Engineer: A tryptophan sits among the helices at this site on cobyrinic acid ac-diamide synthase, and the binder facing it is a nanobody.

Target: MRIGVTNQKGGAGKTTTTLNVAGALNQLGNDVLVIDLDPQGHATEGLGFEDLYDDPERDSLFDVLPELERMDELEQLVVEHQEVDCVPSHETMINAEDALANVMKREERLEMLLDDADGRWDYVLVDCPPNLGVLTDNAIVATGNVLIPAQAKSTSIRAIELLFKQLRSIESAFGPVDELALVANEVEVDGEADEMMAWFRDVFEDKEDCAVFEVRKRVALQRAWNNGVSIFEHEEECDMESVYLDVARHLEGFHG

Starting binder: EVQLVESGGGLVQPGGSLTLSCAASGFTISNAVMAWYRQAPGKKRELVAGVFPLGYIYYMDSVKGRFTISRDNAKNSVYLQMNSLRAEDTAVYYCAAYYPIDPDHFETYWGQGTLVTVSS

Co-folded model of the target and the binder:
């Protein structure tokens, strides 16, 4: 099952959501691949692979995605982490949008790459850039399923609207795209946050296939990222582990 | 100061049509998510349709294809065109607004409601 983790707004908890849902799926006994498609490399750093980010001898998705004859090279990019497998980002990814601008099937390259390695992992999570561009398009086309990290703040209204417009545009051109969950991050305990959460549920939970999850701010989540592991391998027990397990169980329900 | 005033409710036969209107005052709807909710007797209030500031529209499944939400920022108003009405559409219909007041916060405004009765 392939899942894109995407929102148009930076600071919405995208990377935290990616890494801890991946960790939760691993805890439930699944083989998981995390692809860091974000040129900033925060998922790469959060898995302890920061030394690979600027290694001039290492090939990355920047080298592979523009080259149609290299669509069988996914596994050469994979590194092993104690919880998951990872395709790290690289500093050259800042140039990937330009490299893809005029290639054939530019939105379908990640899909081709993943299709060549199909069946290798139970779950593939793609940590998308926070912007609307060809890298995010590649993630959505390749996955057909999205997790939406968000904050219970008014700025999320604009970000969600722009994301919906992009998802429907991609669906019209390339095929079905399903919103599987919204993960609200750093939710505060107040009446305004409660009203925003109720609105999220109204918009996203009108069908049984999409769910809304609430993650509180916890310092342990940041410390786990600093230590290169998910919250599940971090020494500190964190009550948000149960929320990420609930997200993972929701995703497992689609295997049927 | 802030008001949402619904109108256009009434009695209609199954298969009939109604247009609901919501006039806003005390704020400008252009940056708000405008929505219609409904509440049948003994049931929870449910979202029927919403329209985002840039025009993205959302419908609950049971009304998709029958109802049309629209906004008119120049008239500071939102509308719900209801076609092919069914007995289960009988409810009090409420206009709501989710209005951003700064980058972190919004306010929610509610109207008093308008009754729609679908009956033979």
């Amino acid at each position: 099952m392939r899942i894109g983790v995407t929102n148009q707004k930076g600071g919405a908890g995208k990377t935290t959501t990616t890494l801890n849902v991946a960790g939760a799926l691993n805890q439930l006994g699944n083989d998981v691949l995390v692809i860091d498609l974000d040129p900033q490399g925060h998922a790469t750093e959060g898995l302890g692979f920061e030394d690979l980010y600027d290694d001039p001898e290492r090939d990355s998705l920047f080298d592979v995605l523009p080259e149609l004859e290299r669509m069988d090279e996914l596994e050469q990019l994979v590194v092993e982490h104690q919880e998951v497998d990872c395709v790290p980002s690289h500093e050259t990814m800042i140039n990937a949008e330009d490299a893809l601008a005029n290639v054939m099937k530019r939105e379908e390259r990640l899909e081709m790459l993943l299709d060549d390695a199909d069946g290798r992992w139970d779950y593939v999570l793609v940590d998308c850039p926070p912007n609307l561009g060809v890298l995010t398009d590649n993630a959505i086309v390749a996955t057909g399923n999205v997790l939406i990290p968000a904050q219970a703040k008014s700025t999320s209204i604009r970000a969600i609207e722009l994301l919906f417009k992009q998802l429907r545009s991609i669906e019209s051109a390339f095929g079905p795209v399903d919103e599987l969950a919204l993960v609200a991050n750093e939710v505060e305990v107040d009446g305004e946050a409660d009203e925003m959460m109720a609105w999220f549920r109204d918009v996203f939970e009108d069908k049984e296939d999409c769910a809304v999850f609430e993650v509180r701010k916890r310092v342990a989540l940041q410390r786990a990222w600093n230590n290169g592991v998910s919250i599940f391998e971090h020494e500190e027990e964190c009550d948000m582990e149960s929320v990420y397990l609930d997200v993972a169980r929701h995703l497992e329900g689609f295997h049927g | 100061e802030v008001q949402l005033v619904e109108s256009g409710g009434g009695l209609v036969q199954p298969g009939g049509s109604l247009t609901l209107s919501c006039a806003a005052s005390g704020f400008t709807i252009s940056n708000a998510v405008m929505a219609w909710y409904r509440q049948a007797p003994g049931k929870k209030r449910e979202l029927v349709a919403g329209v985002f500031p840039l025009g993205y529209i959302y419908y609950m499944d049971s009304v998709k294809g029958r109802f049309t939400i629209s906004r008119d920022n120049a008239k500071n108003s939102v509308y719900l065109q209801m076609n092919s009405l069914r007995a289960e559409d009988t409810a009090v219909y409420y206009c709501a607004a989710y209005y951003p007041i700064d980058p972190d916060h919004f306010e929610t405004y509610w109207g008093q409601g308008t009754l729609v009765t679908v009956s033979s």

Analyst: Every structure and outcome here is predicted by computation, and none is measured. That tryptophan is target Trp199, initially touched by binder Val33, Phe52 and Tyr98. Residues are the binder's unless I call them the target's. Each candidate mutates the template, the best design so far.

Engineer: Tell me plainly whether V33M, G55N, Y98A and P103L together help or harm binding.

Analyst: They harm predicted binding severely. In the template, Val33 and Tyr98 rest against target Trp199, Gly55 hydrogen-bonds to target Glu161, and Pro103 to target Ser154 and Thr155. The candidate cannot be placed reliably, and no single mutation can be blamed.

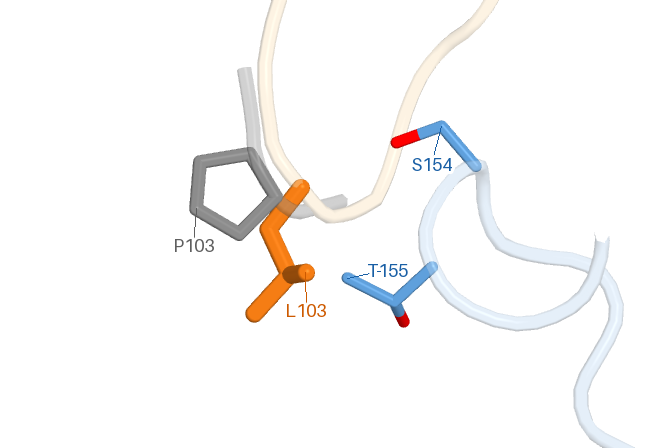
P103L is overlaid on the template's pose near target Ser154 and Thr155, with the old side chain gray, the new orange and target residues blue. In every panel, a dashed line is a polar contact in that particular model; a bond that most other predictions lack is treated as absent in the text.

Engineer: Would F52K, Y98M, H105Y and F106Y hurt the binder's grip?

Analyst: Yes, the modelled grip is far weaker, with no dependable pose. Phe52 in CDR2 lies against target Ile157, Ile160, Glu161, Phe164 and Trp199. Burying lysine in that mostly hydrophobic pocket is plausibly costly, though the other mutations may contribute.

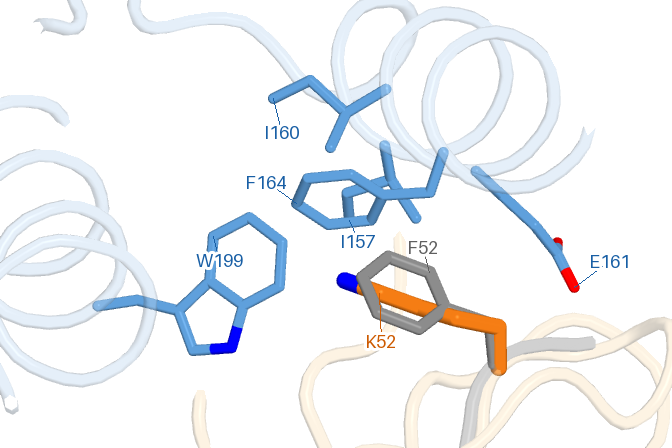
F52K is overlaid on the template's pose among target Ile157, Ile160, Phe164 and Trp199.

Engineer: Predict the consequence of F52Y alone for target engagement.

Analyst: Probably much weaker engagement. One added hydroxyl leaves the binder without a convincing placement, suggesting that the pocket lacks room or a hydrogen-bond partner for it.

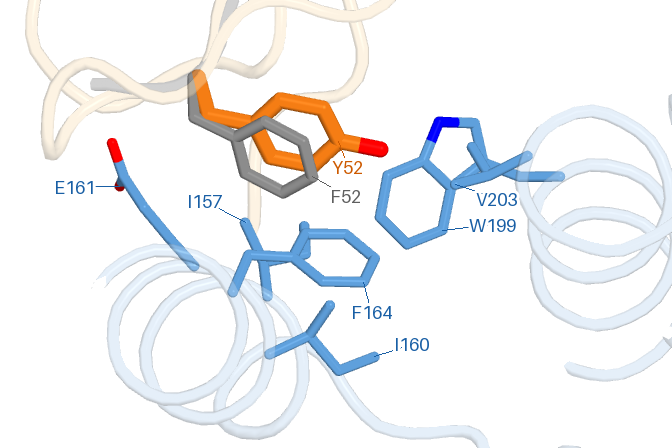
F52Y is overlaid on the template's pose among target Ile160, Phe164, Trp199 and Val203.

Engineer: Would Y58R with D102L help or hurt the interaction?

Analyst: Hurt, and badly, in the prediction. Tyr58 normally leans on target Val203, while Asp102 makes a backbone hydrogen bond to target Ser154. No trustworthy pose emerges to show which change matters.

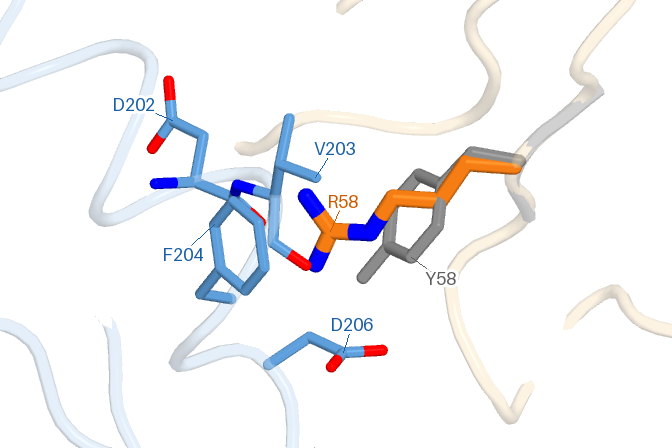
Y58R is overlaid on the template's pose near target Asp202, Val203 and Asp206.

Engineer: Does H105I with F106L bind more poorly than the template, as my colleague thinks?

Analyst: No, it is predicted to bind more strongly, and becomes the template. In CDR3, Ile105 still touches target Glu192 but loses histidine's backbone bond to target Ser154. Leu106 keeps phenylalanine's packing partners and adds target Ile157, while dropping a backbone bond to target Glu192. Leucine may fit better, but the mutations share the credit.

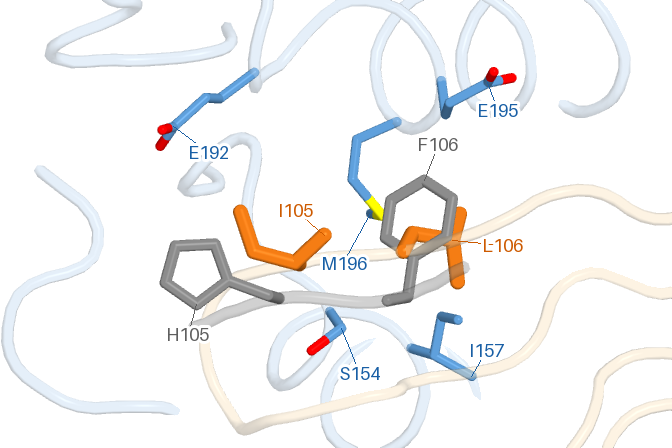
F106L and H105I appear with target Ser154, Ile157, Glu192, Glu195 and Met196.

Engineer: Do Y56E and D104W help or harm binding?

Analyst: They harm computed binding. Glu56 gains a salt bridge to target Arg168 but gives up tyrosine's contact with target Phe164. Trp104 still touches target Lys153, without aspartate's salt bridge. The new charge pair apparently cannot repay those losses.

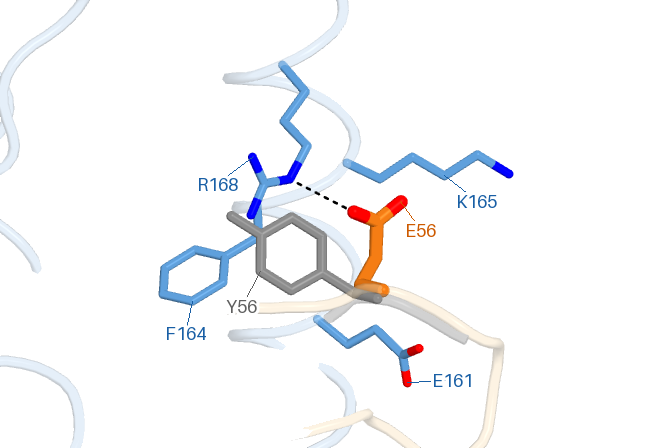
Y56E appears with target Glu161, Phe164, Lys165 and Arg168.

Engineer: Would L54W hurt the grip?

Analyst: Yes, it is expected to weaken binding greatly. Leu54 lies against target Glu161 and makes backbone bonds to it and target Lys165. With tryptophan, no reliable pose remains, perhaps because the ring crowds this turn.

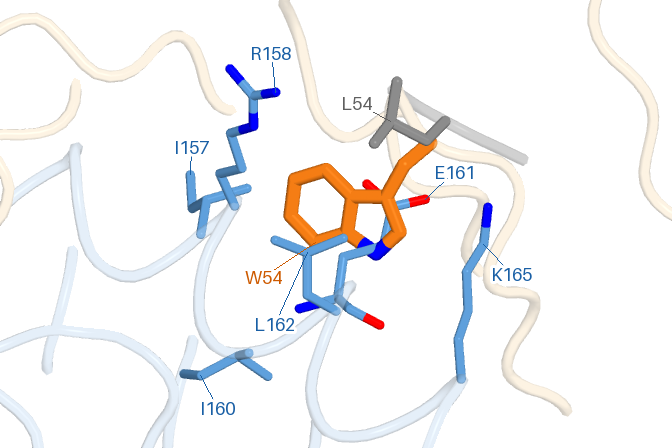
L54W is overlaid on the template's pose near target Arg158, Glu161 and Lys165.

Engineer: What do you predict for engagement with Y98H?

Analyst: Probably stronger engagement, and the mutation is carried forward. His98 keeps tyrosine's contact with target Trp199, and Leu106 now reaches that tryptophan too. The smaller ring may let CDR3 settle more closely.

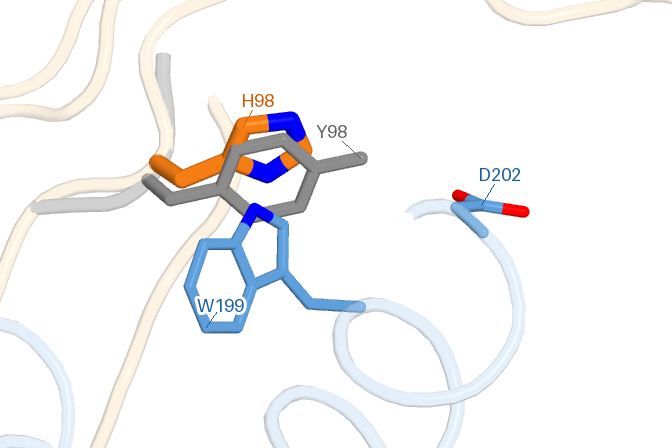
Y98H appears with target Trp199 and Asp202.

Engineer: Would L54Q, G55Y, L106V and T108R help or hurt?

Analyst: Hurt, by a large predicted margin. Positions 54 and 55 keep their contacts, and Arg108 replaces a hydrogen bond to target Glu195 with salt bridges to it and target Asp202. Val106, however, retains only target Met196, losing target Ser154, Glu195 and Trp199. That lost packing is a plausible cause, though it is not isolated.

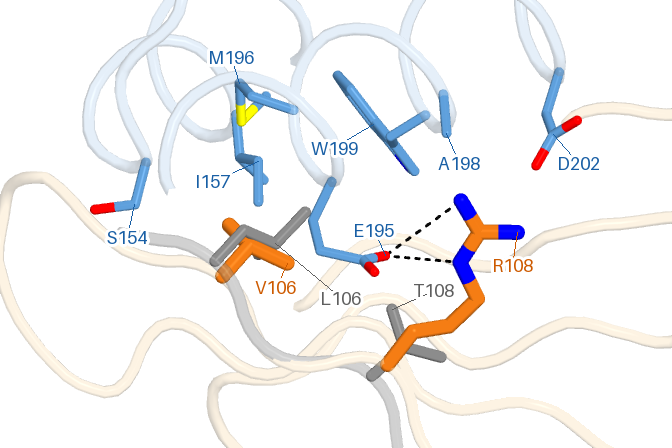
L106V and T108R appear with target Glu195, Met196, Trp199 and Asp202.

Engineer: My colleague expects poorer binding from P103N, I105N, L106Y and T108N. Do you agree?

Analyst: Yes, predicted binding is far poorer. Asn103 loses proline's backbone bonds to target Thr155, and Tyr106 gains hydrogen bonds but leaves target Trp199. Contacts at 105 and 108 are unchanged. Removing proline's rigidity may also loosen the loop.

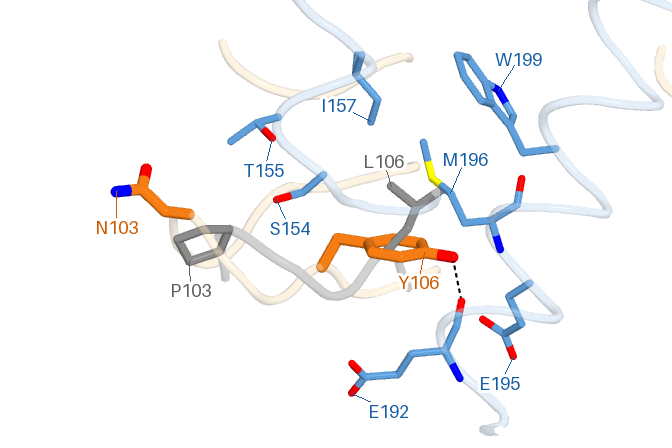
L106Y and P103N appear with target Ser154, Thr155, Met196 and Trp199.

Engineer: Tell me whether N31D, Y99L, D102S and E107R help or harm binding.

Analyst: They help in the model, and all join the template. Positions 31 and 99 still make no lasting contact, Ser102 keeps the backbone bond to target Ser154, and Arg107 only grazes target Glu195. Pro53 gains contact with target Ile157, while Pro103 loses one bond to target Thr155. These contacts do not clearly explain the gain.

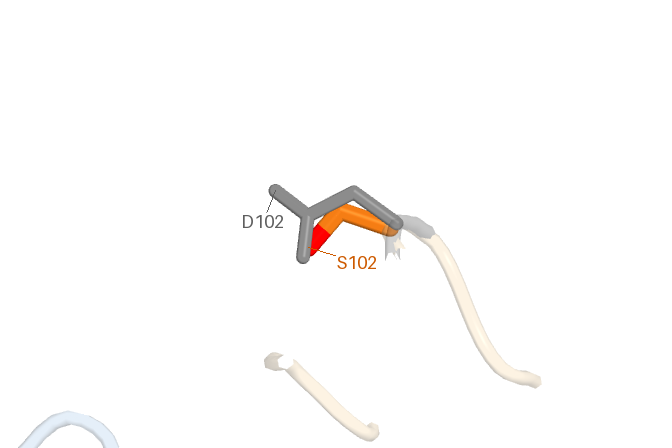
D102S appears with no target residue close enough to draw.

Engineer: Would L54S with T108Y hurt the grip?

Analyst: Yes, modelled binding weakens sharply, and the pose changes. Position 54 moves from target Glu161 and Lys165 to target Glu195, while position 108 leaves target Glu195 for target Glu161. This swap suggests that the original arrangement has come apart.

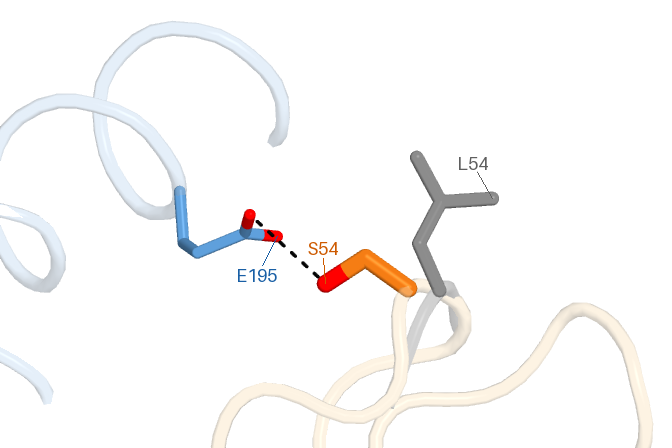
L54S appears near target Glu195, with the old binder overlaid on the new pose.

Engineer: Predict the consequence of P53H with I105E.

Analyst: Probably weaker engagement. His53 stays on target Ile157 and adds a backbone bond to target Glu161. But where Ile105 merely brushes target Glu192, Glu105 brings a like charge close. Repulsion may explain the decline, along with lost contacts such as Val33 against target Trp199.

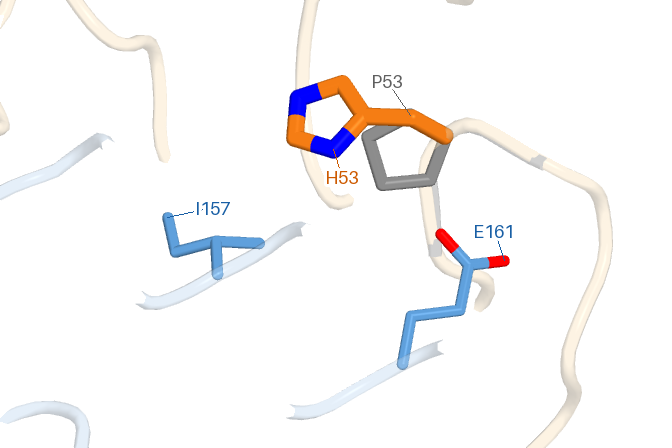
P53H appears with target Ile157 and Glu161.

Engineer: Would V33L with Y56V help or hurt the interaction?

Analyst: Hurt, according to the prediction. Leu33 keeps valine's partners, but Val56 loses tyrosine's reach to target Phe164, Lys165 and Arg168, and Leu106 slips off target Trp199. The missing ring is a likely contributor.

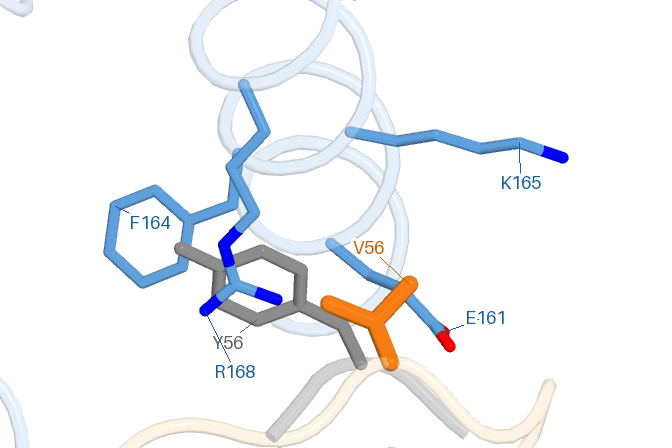
Y56V appears with target Glu161, Phe164, Lys165 and Arg168.

Engineer: Is my colleague correct that Y56F binds more poorly than the template?

Analyst: No, predicted binding is comparable, and the template stays. Phe56 preserves tyrosine's contacts, although Leu54 loses its backbone bond to target Lys165. The ring seems to matter more than the hydroxyl.

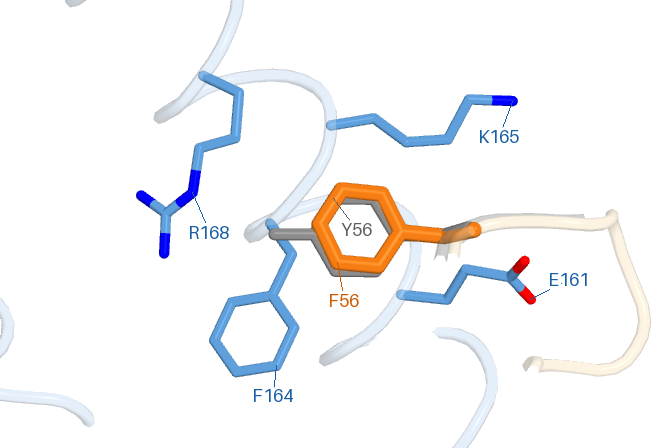
Y56F appears with target Glu161, Phe164, Lys165 and Arg168.

Engineer: Which design is best overall?

Analyst: The one carrying N31D, Y98H, Y99L, D102S, H105I, F106L and E107R. It is predicted to be far better than the start, with a confidently modelled interface.

Final binder: EVQLVESGGGLVQPGGSLTLSCAASGFTISDAVMAWYRQAPGKKRELVAGVFPLGYIYYMDSVKGRFTISRDNAKNSVYLQMNSLRAEDTAVYYCAAHLPISPDILRTYWGQGTLVTVSS

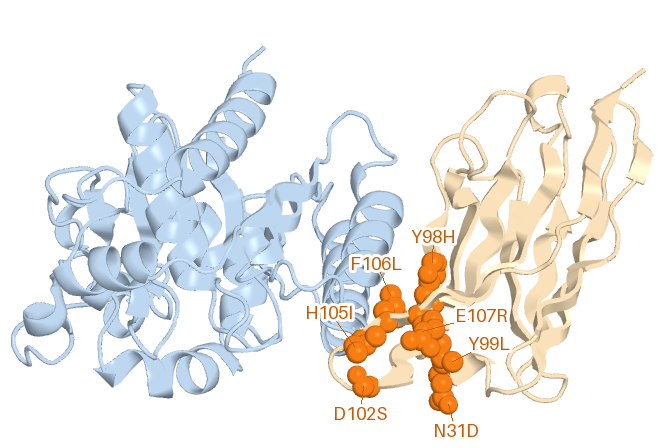
The final complex shows the target in pale blue, the binder in pale orange and the mutated side chains as orange spheres.

Engineer: What does this target want from a binder?

Analyst: The predictions favor closely fitted packing around target Trp199 and Ile157: phenylalanine at 52, with valine at 33, histidine at 98 and leucine at 106. They favor an aromatic ring at 56 against target Phe164, and backbone bonds from 54 through 56 to target Glu161. In CDR3, they support keeping Pro103 against target Ser154 and Thr155, and Asp104 paired with target Lys153.

They disfavor a hydroxyl on the ring at 52 and tryptophan at 54. Less certainly, since these mutations come in groups, they disfavor valine or tyrosine at 106, negative charge at 105, and trading hydrophobic packing for salt bridges.